Tuning a nanobody against glycine cleavage system H protein

A lone tryptophan is the only aromatic residue in the patch of interest on glycine cleavage system H protein from Neoptera. Around it lie strands, loops and a bit of helix, rich in charged side chains with a few aliphatic ones among them.

Target sequence: MRMARLVIRISRCAAKTLVSHGRTDLIGTIPARTPLLTAIRSITTTRYLRTERWYTDKHEWVTVDGKVGTVGISDYAQEALGDVVYVQLPDVGSTIKKGEECGALESVKAASELISPVSGKVIEKNESVESKPSLINTSCYKDGWLFKVELSEKDEVKSLMNEESYNTFLKETDAH

Starting binder, a 112-residue nanobody: EVQLVESGGGLVQAGGSLRLSCVASGITISGRSMAWYRQPPGNERDWVATIDGDKTVYADSVKGRFTVSRDNAKNTLYLQMNSLEPEDTATYYCWDARSQIWGQGTLVTVSS

Predicted starting complex, target first:
């Protein structure tokens, strides 16, 4: 039964970009909220760029901001796993390698290994998902991020699938 | 409502020291994963240091020069910055992993 729900589930995890950024960047930019904006606004172009998610065939995603990667699992993965009840995240300070098991996700019906999409030093973990694992189900691309990595090899991300390639991958591997 | 308020920034000569403070309200910082980030003028925000429980982790560019710590009684996170260099010039932000709240930042300028 889970095979029939791929398309529906993707939209469920896509929390809208919050009101404040919108954005394709001509947002007129500058809402009145930042009155001393001139120096900040010469930098704003970077802030308004949408960060692209890159995916593995193990259904993890990563977004990169500078040298920092943020890692989570895809909507497909959270739907297939079911209601998450326990999360084991990598320890802050540990070094992980792309493709290495670094944690675990457990639901009422299944358990899954957490496989790092990138190599580097773990610099943060999402305490909110440790205390409320259901954030992974309800907000897998926003509030349900898992950990952050200071990337040791930034070019690893370029070998991953972008969203279009990942959607094609899902269609080819999923019977429906 | 969670708030993080940074202070302690200013102008300092290279080789000098500053201590930044981040006073938290609406949360108790004890044991939480919290971090310092910085944004150099015209550049993207960079990670500086994380404290998670008693464990601390530093970016290579600041290791040995900066120390993150907290005073649970004052509900305050600190960043002690020693041997400052002009490339340390940035707005420094405090961040709390659980609430995902940023402070407003405090500007540090290191002159040569």
């Amino acid at each position: 039964m889970r095979m029939a729900r791929l398309v529906i589930r993707i939209s469920r995890c896509a929390a809208k970009t919050l009101v404040s950024h919108g954005r394709t960047d001509l947002i007129g930019t500058i809402p009145a909220r930042t009155p001393l904006l001139t120096a900040i606004r010469s930098i704003t172009t970077t802030r308004y760029l949408r960060t692209e998610r890159w995916y593995t065939d193990k259904h993890e995603w990563v977004t990169v901001d500078g040298k920092v990667g943020t890692v989570g699992i895809s909507d497909y993965a959270q739907e297939a796993l079911g209601d998450v009840v326990y999360v084991q995240l990598p320890d802050v300070g540990s070094t992980i390698k792309k493709g290495e098991e670094c944690g675990a996700l457990e639901s009422v019906k299944a358990a899954s290994e957490l496989i790092s999409p990138v190599s580097g030093k773990v610099i943060e973990k999402n305490e909110s998902v440790e205390s409320k694992p259901s954030l992974i189900n309800t907000s897998c691309y926003k509030d349900g991020w898992l950990f952050k990595v200071e990337l040791s090899e930034k070019d690893e991300v370029k070998s991953l699938m972008n969203e279009e390639s990942y959607n094609t991958f899902l269609k080819e591997t999923d019977a429906h | 409502e969670v708030q993080l308020v940074e202070s302690g920034g200013g102008l300092v000569q290279a080789g000098g020291s500053l201590r930044l403070s981040c006073v938290a309200s609406g949360i108790t910082i004890s044991g939480r994963s919290m971090a310092w980030y910085r944004q150099p003028p015209g550049n993207e925000r960079d990670w500086v240091a994380t404290i998670d429980g008693d464990k601390t982790v530093y970016a290579d560019s600041v290791k040995g020069r900066f120390t993150v710590s907290r005073d649970n009684a004052k509900n305050t996170l600190y960043l002690q910055m020693n041997s400052l260099e002009p490339e340390d010039t940035a707005t420094y932000y405090c961040w709390d992993a659980r609430s995902q709240i940023w402070g407003q930042g405090t500007l540090v300028t290191v002159s040569s």

All structures and outcomes here are computed predictions, and none is confirmed by experiment. Numbering runs sequentially along each chain, with no antibody scheme. Every mutation is made in the parent, meaning the best binder so far. The starting design has no reliably predicted pose, so its contacts are unknown.

1. V to I at position 57, in CDR2, where the valine has no assignable partner. This variant is predicted to bind about as well as the parent, which stays. The pose remains uncertain, so contacts explain nothing here.

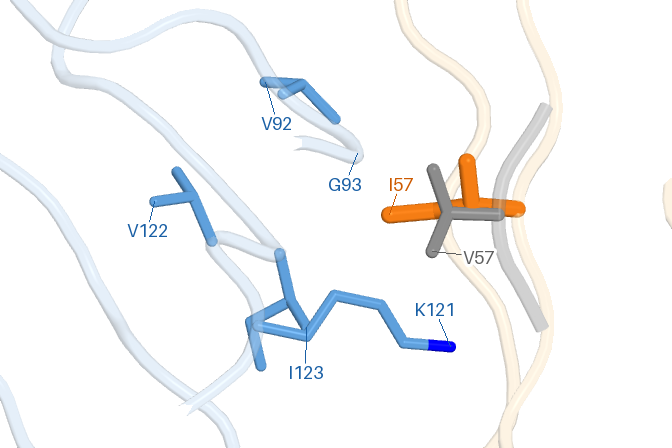
V to I at position 57, with the old side chain gray, the new one orange, and target V92, G93, K121, V122 and I123 blue. In every panel, a dashed line is a polar contact in that particular model; the discussion ignores those that don't recur across predictions.

2. S to K at position 33 in CDR1 and W to K at position 95 in CDR3, neither with known contacts. The double mutant is a weaker predicted binder than the parent and is dropped. It adds two positive charges and loses an aromatic ring, but the effects cannot be separated.

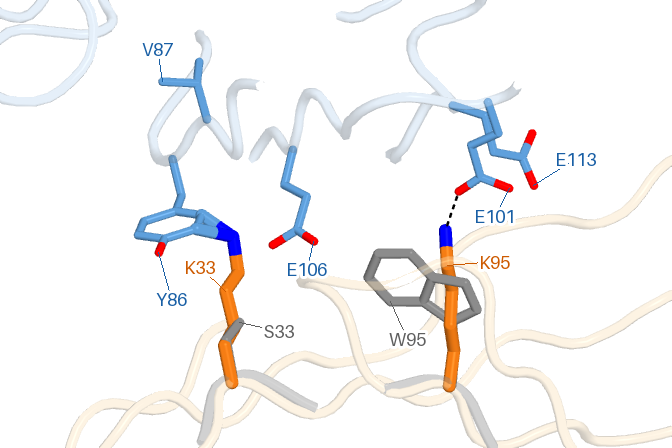
S to K at position 33 and W to K at position 95, with target Y86, V87, E101, E106 and E113.

3. S to Y at position 33 and A to I at position 97 in CDR3, replacing two small residues whose partners are unknown. In silico, affinity declines, and both are discarded. Added bulk may be the trouble, though there is no dependable pose to check.

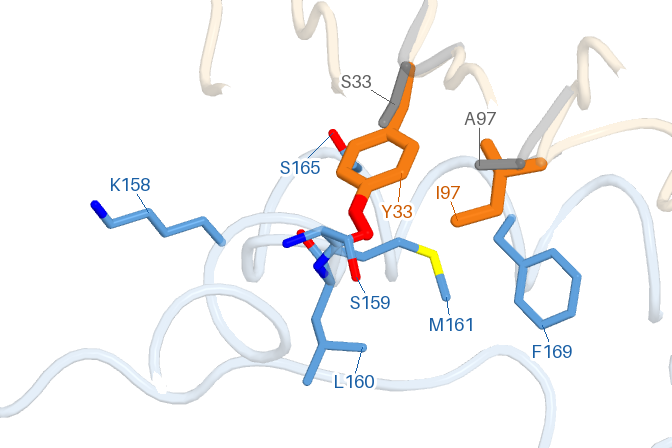
S to Y at position 33 and A to I at position 97, with target K158, S159, L160, M161, S165 and F169.

4. D to L at position 52 and Y to T at position 58, both CDR2 residues without defined contacts. Modelled binding is worse than the parent's, so neither is kept. The complex is still unsettled, and either mutation could be responsible.

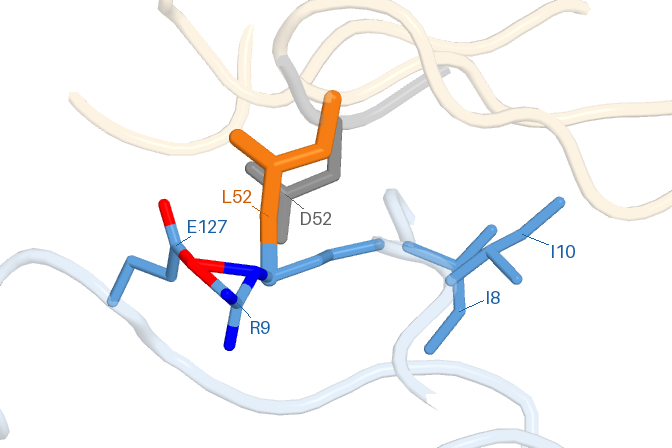
D to L at position 52, with target I8, R9, I10 and E127.

5. R to K at position 32, in CDR1, where the arginine has no established partner. After this swap, the nanobody is expected to bind more loosely, so R32 stays. The charge is conserved, and no trustworthy contacts account for the loss.

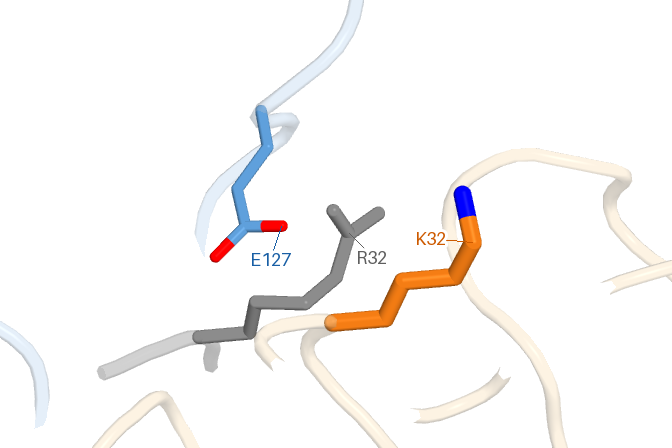
R to K at position 32, with target E127.

6. Y to T at position 58 and A to K at position 97, again with no contacts to go on. This pair is predicted to bind more loosely and is set aside. Both variants carrying T58 lose ground, but neither tests it alone or docks convincingly.

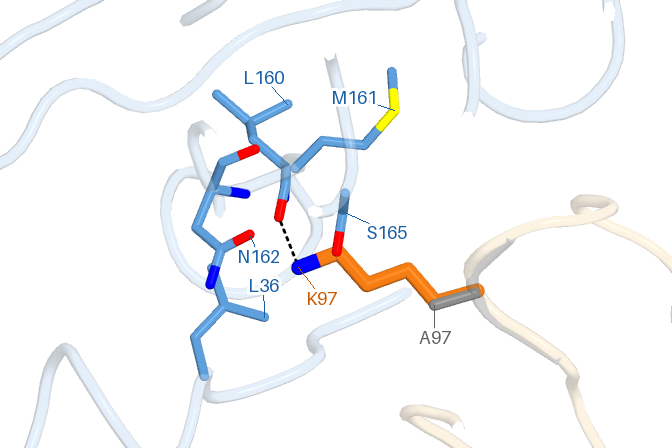
A to K at position 97, with target L36, L160, M161, N162 and S165.

7. V to A at position 57, trimming a valine whose target neighbors are undefined. The variant is a weaker binder in the prediction, and the parent stands. Hydrophobic bulk may matter here, although no firm pose supports that inference.

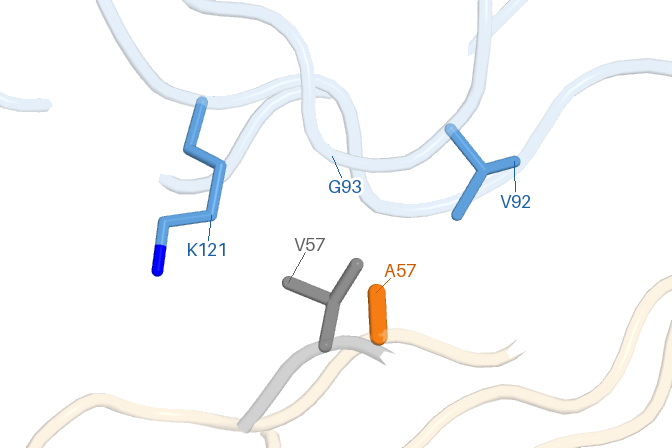
V to A at position 57, with target V92, G93 and K121.

8. S to D at position 33, putting a carboxylate in place of a hydroxyl with no known partner. Computed affinity falls relative to the parent, so S33 stays. The placement is too uncertain to show why.

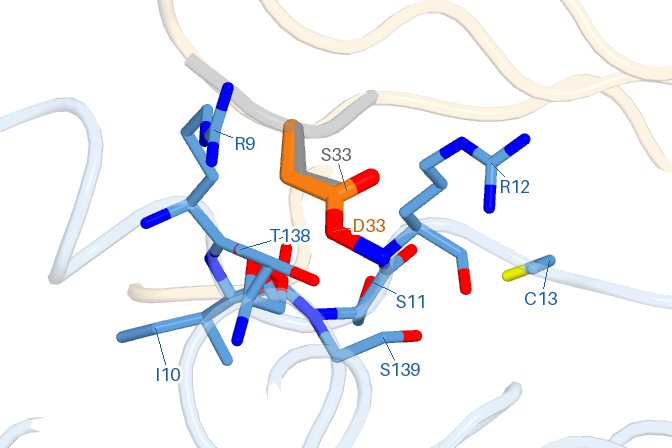
S to D at position 33, with target R9 through C13, T138 and S139.

9. D to E at position 52 and A to N at position 97, neither with assignable contacts. Predicted binding is far better than the parent's, and this becomes the new parent. There is now a well-defined pose, in which binder N97 hydrogen-bonds to target E124 and the backbone of target K125, and rests against the site's tryptophan, W145. Binder E52 sits near target E127, a potentially repulsive pairing. An amide offers hydrogen bonds that alanine's side chain cannot, which plausibly helps, but the gain belongs to the two mutations together.

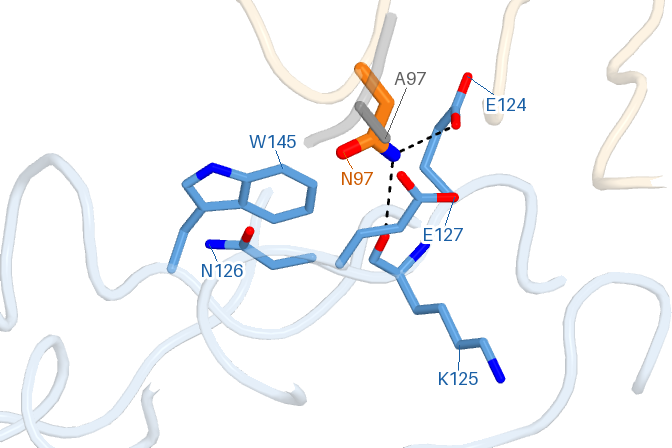
A to N at position 97, with target E124, K125, N126, E127 and W145.

10. V to I at position 57, where the valine now lies against target V92 and G93. After this mutation, the nanobody is predicted to bind far more tightly, and I57 joins the parent. Isoleucine keeps both contacts and reaches target I123, while binder E52 gains contact with target V92. The extra methyl group probably fills out a hydrophobic patch. The same mutation is neutral in trial 1, which suggests that it pays only once the binder is seated.

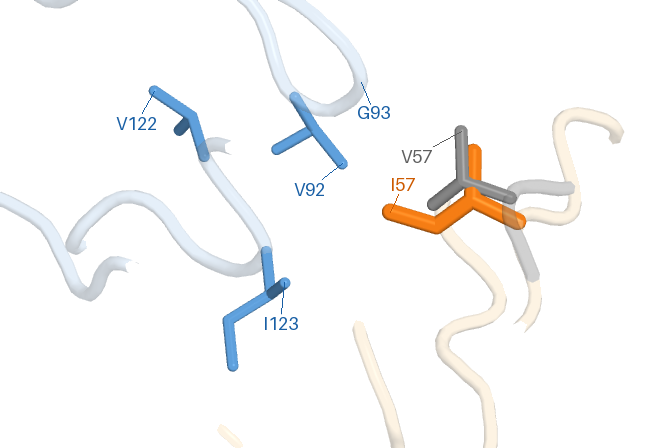
V to I at position 57, with target V92, G93, V122 and I123.

11. G to K at position 53, a CDR2 residue with no consistent target contact. The variant binds more tightly in the prediction and becomes the parent. The lysine finds no lasting partner either, and binder N97 loses its hydrogen bond to target E124, so the contacts do not explain the gain. A change in loop shape or overall charge is one possibility.

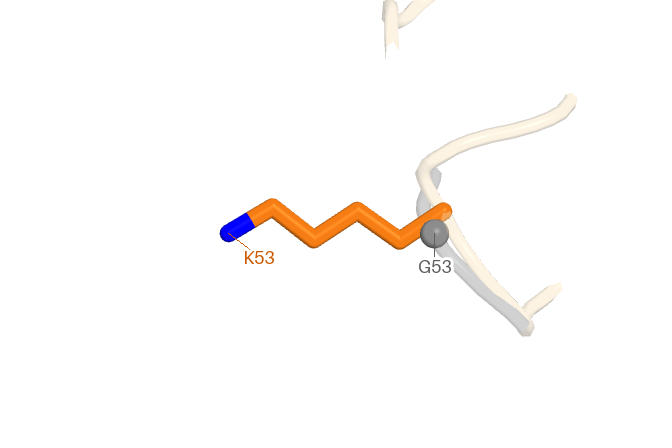
G to K at position 53, with no target residue near enough to be drawn.

12. E to I at position 52, where the glutamate touches target V92 and lies near the like charge of target E127. In silico, affinity drops sharply, and E52 stays. The variant no longer docks reliably. Removing a repulsion looks attractive on paper, but a branched, nonpolar side chain may fit this partly polar spot less well than a long, flexible one.

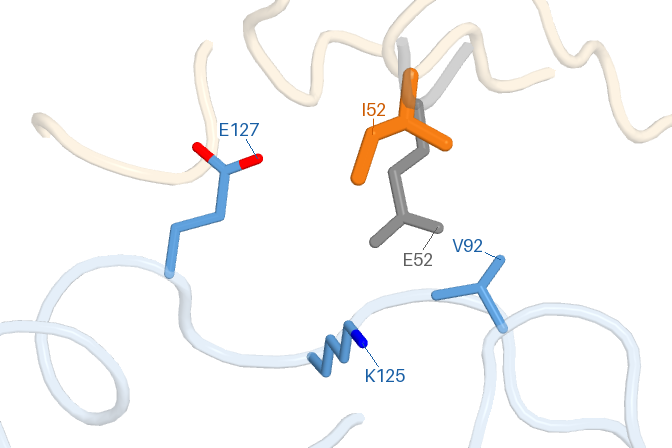
E to I at position 52, overlaid on the parent's pose, with target V92, K125 and E127.

13. G to H at position 31 in CDR1 and T to L at position 50 in CDR2. The glycine only grazes target E127, while the threonine hydrogen-bonds to target E124 and the backbone of target I123. Modelled binding is far worse than the parent's, and both are rejected. No clear pose survives. Leucine cannot replace the hydroxyl's hydrogen bonds, a likely cost, but the histidine may contribute too.

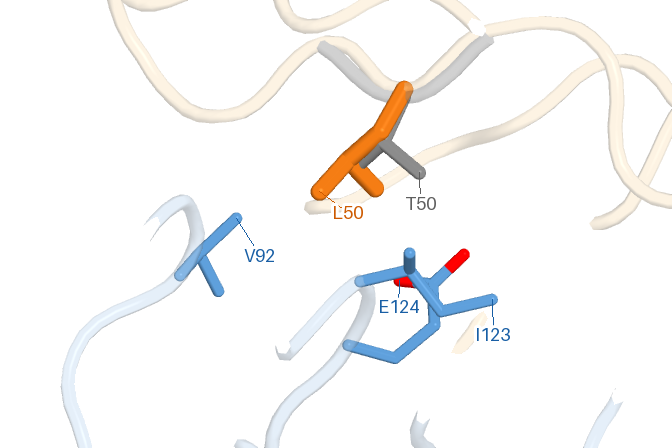
T to L at position 50, overlaid on the parent's pose, with target V92, I123 and E124.

14. S to N at position 33. The serine hydrogen-bonds to target E124 and sits against target E127, with a backbone hydrogen bond there as well. After the mutation, the nanobody is expected to bind more loosely, so S33 stays. Asparagine merely brushes target E127, and although binder N97 regains its bond to target E124, that apparently does not compensate. Every replacement tried at position 33 is larger and appears in a poorer variant, consistent with a need for a small side chain.

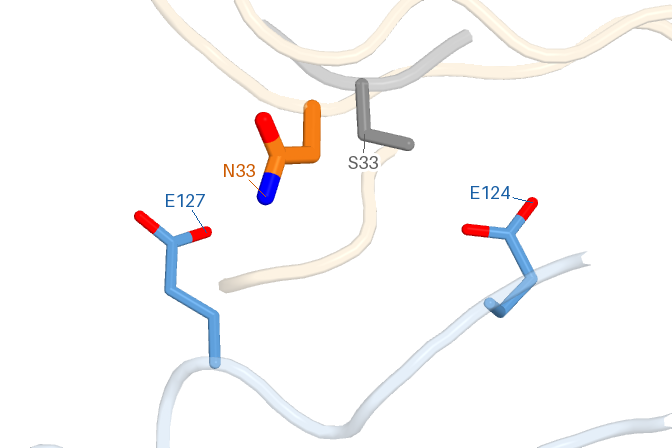
S to N at position 33, with target E124 and E127.

15. A to W at position 35, in CDR1, where the alanine makes only glancing contact with target E124. This variant is a far weaker predicted binder and is dropped. It loses the defined pose, probably because there is no room for an indole ring. A light contact need not mean an empty pocket.

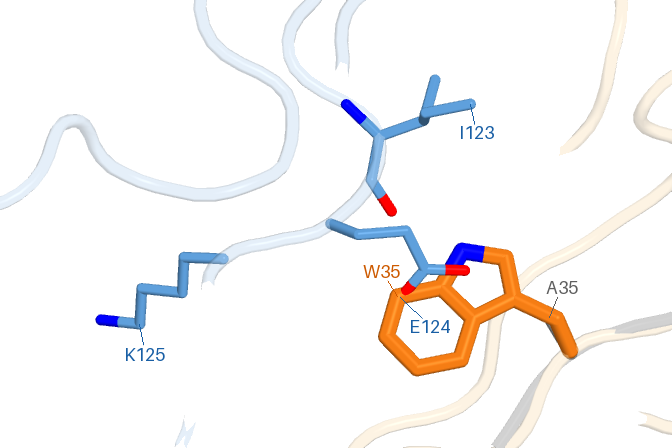
A to W at position 35, overlaid on the parent's pose, with target I123, E124 and K125.

16. T to K at position 50, replacing the residue that bonds to target E124 and the target I123 backbone. Computed affinity declines steeply, and T50 stays. Lysine could in principle pair with the glutamate, yet no credible pose emerges. Together with the leucine variant, this suggests that the position needs a short hydrogen-bonding side chain.

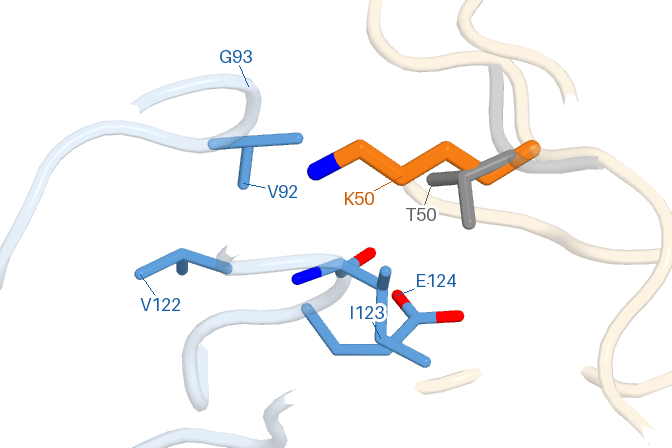
T to K at position 50, overlaid on the parent's pose, with target V92, G93, V122, I123 and E124.

The best design is the one from trial 11. It carries D to E at position 52, G to K at position 53, V to I at position 57 and A to N at position 97. Its interface is modelled with confidence, and its predicted binding is far better than that of the start.

Final sequence: EVQLVESGGGLVQAGGSLRLSCVASGITISGRSMAWYRQPPGNERDWVATIEKDKTIYADSVKGRFTVSRDNAKNTLYLQMNSLEPEDTATYYCWDNRSQIWGQGTLVTVSS

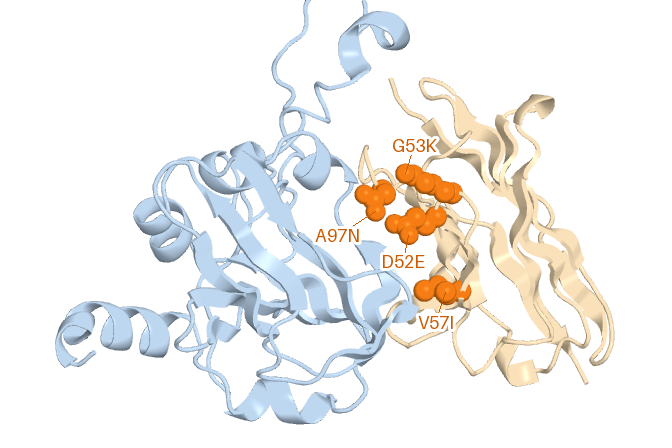
The whole final complex, with the target pale blue, the binder pale orange, and side chains that differ from the start as orange spheres.

The predictions favor compact polar side chains facing the target stretch from I123 to E127. Binder S33 and T50 both hydrogen-bond to target E124, binder N97 bonds to the backbone of target K125 and E127, and binder R98 forms a salt bridge with target E127. Binder W95, N97 and Q100 gather around target W145, with Q100 also bonding to target D143.

Next to this polar center, they favor hydrophobic cover: binder I57 over target V92, G93 and I123, and the binder's framework W47 against target K121, I123 and E150. Binder D60 adds a salt bridge to target K121. Glutamate at binder position 52 and lysine at 53 are also favored, for less obvious reasons.

The changes to avoid, by these predictions, are larger side chains at binder positions 33, 35 and 50, even one whose charge complements the target, and trading E52 for a branched hydrophobic residue.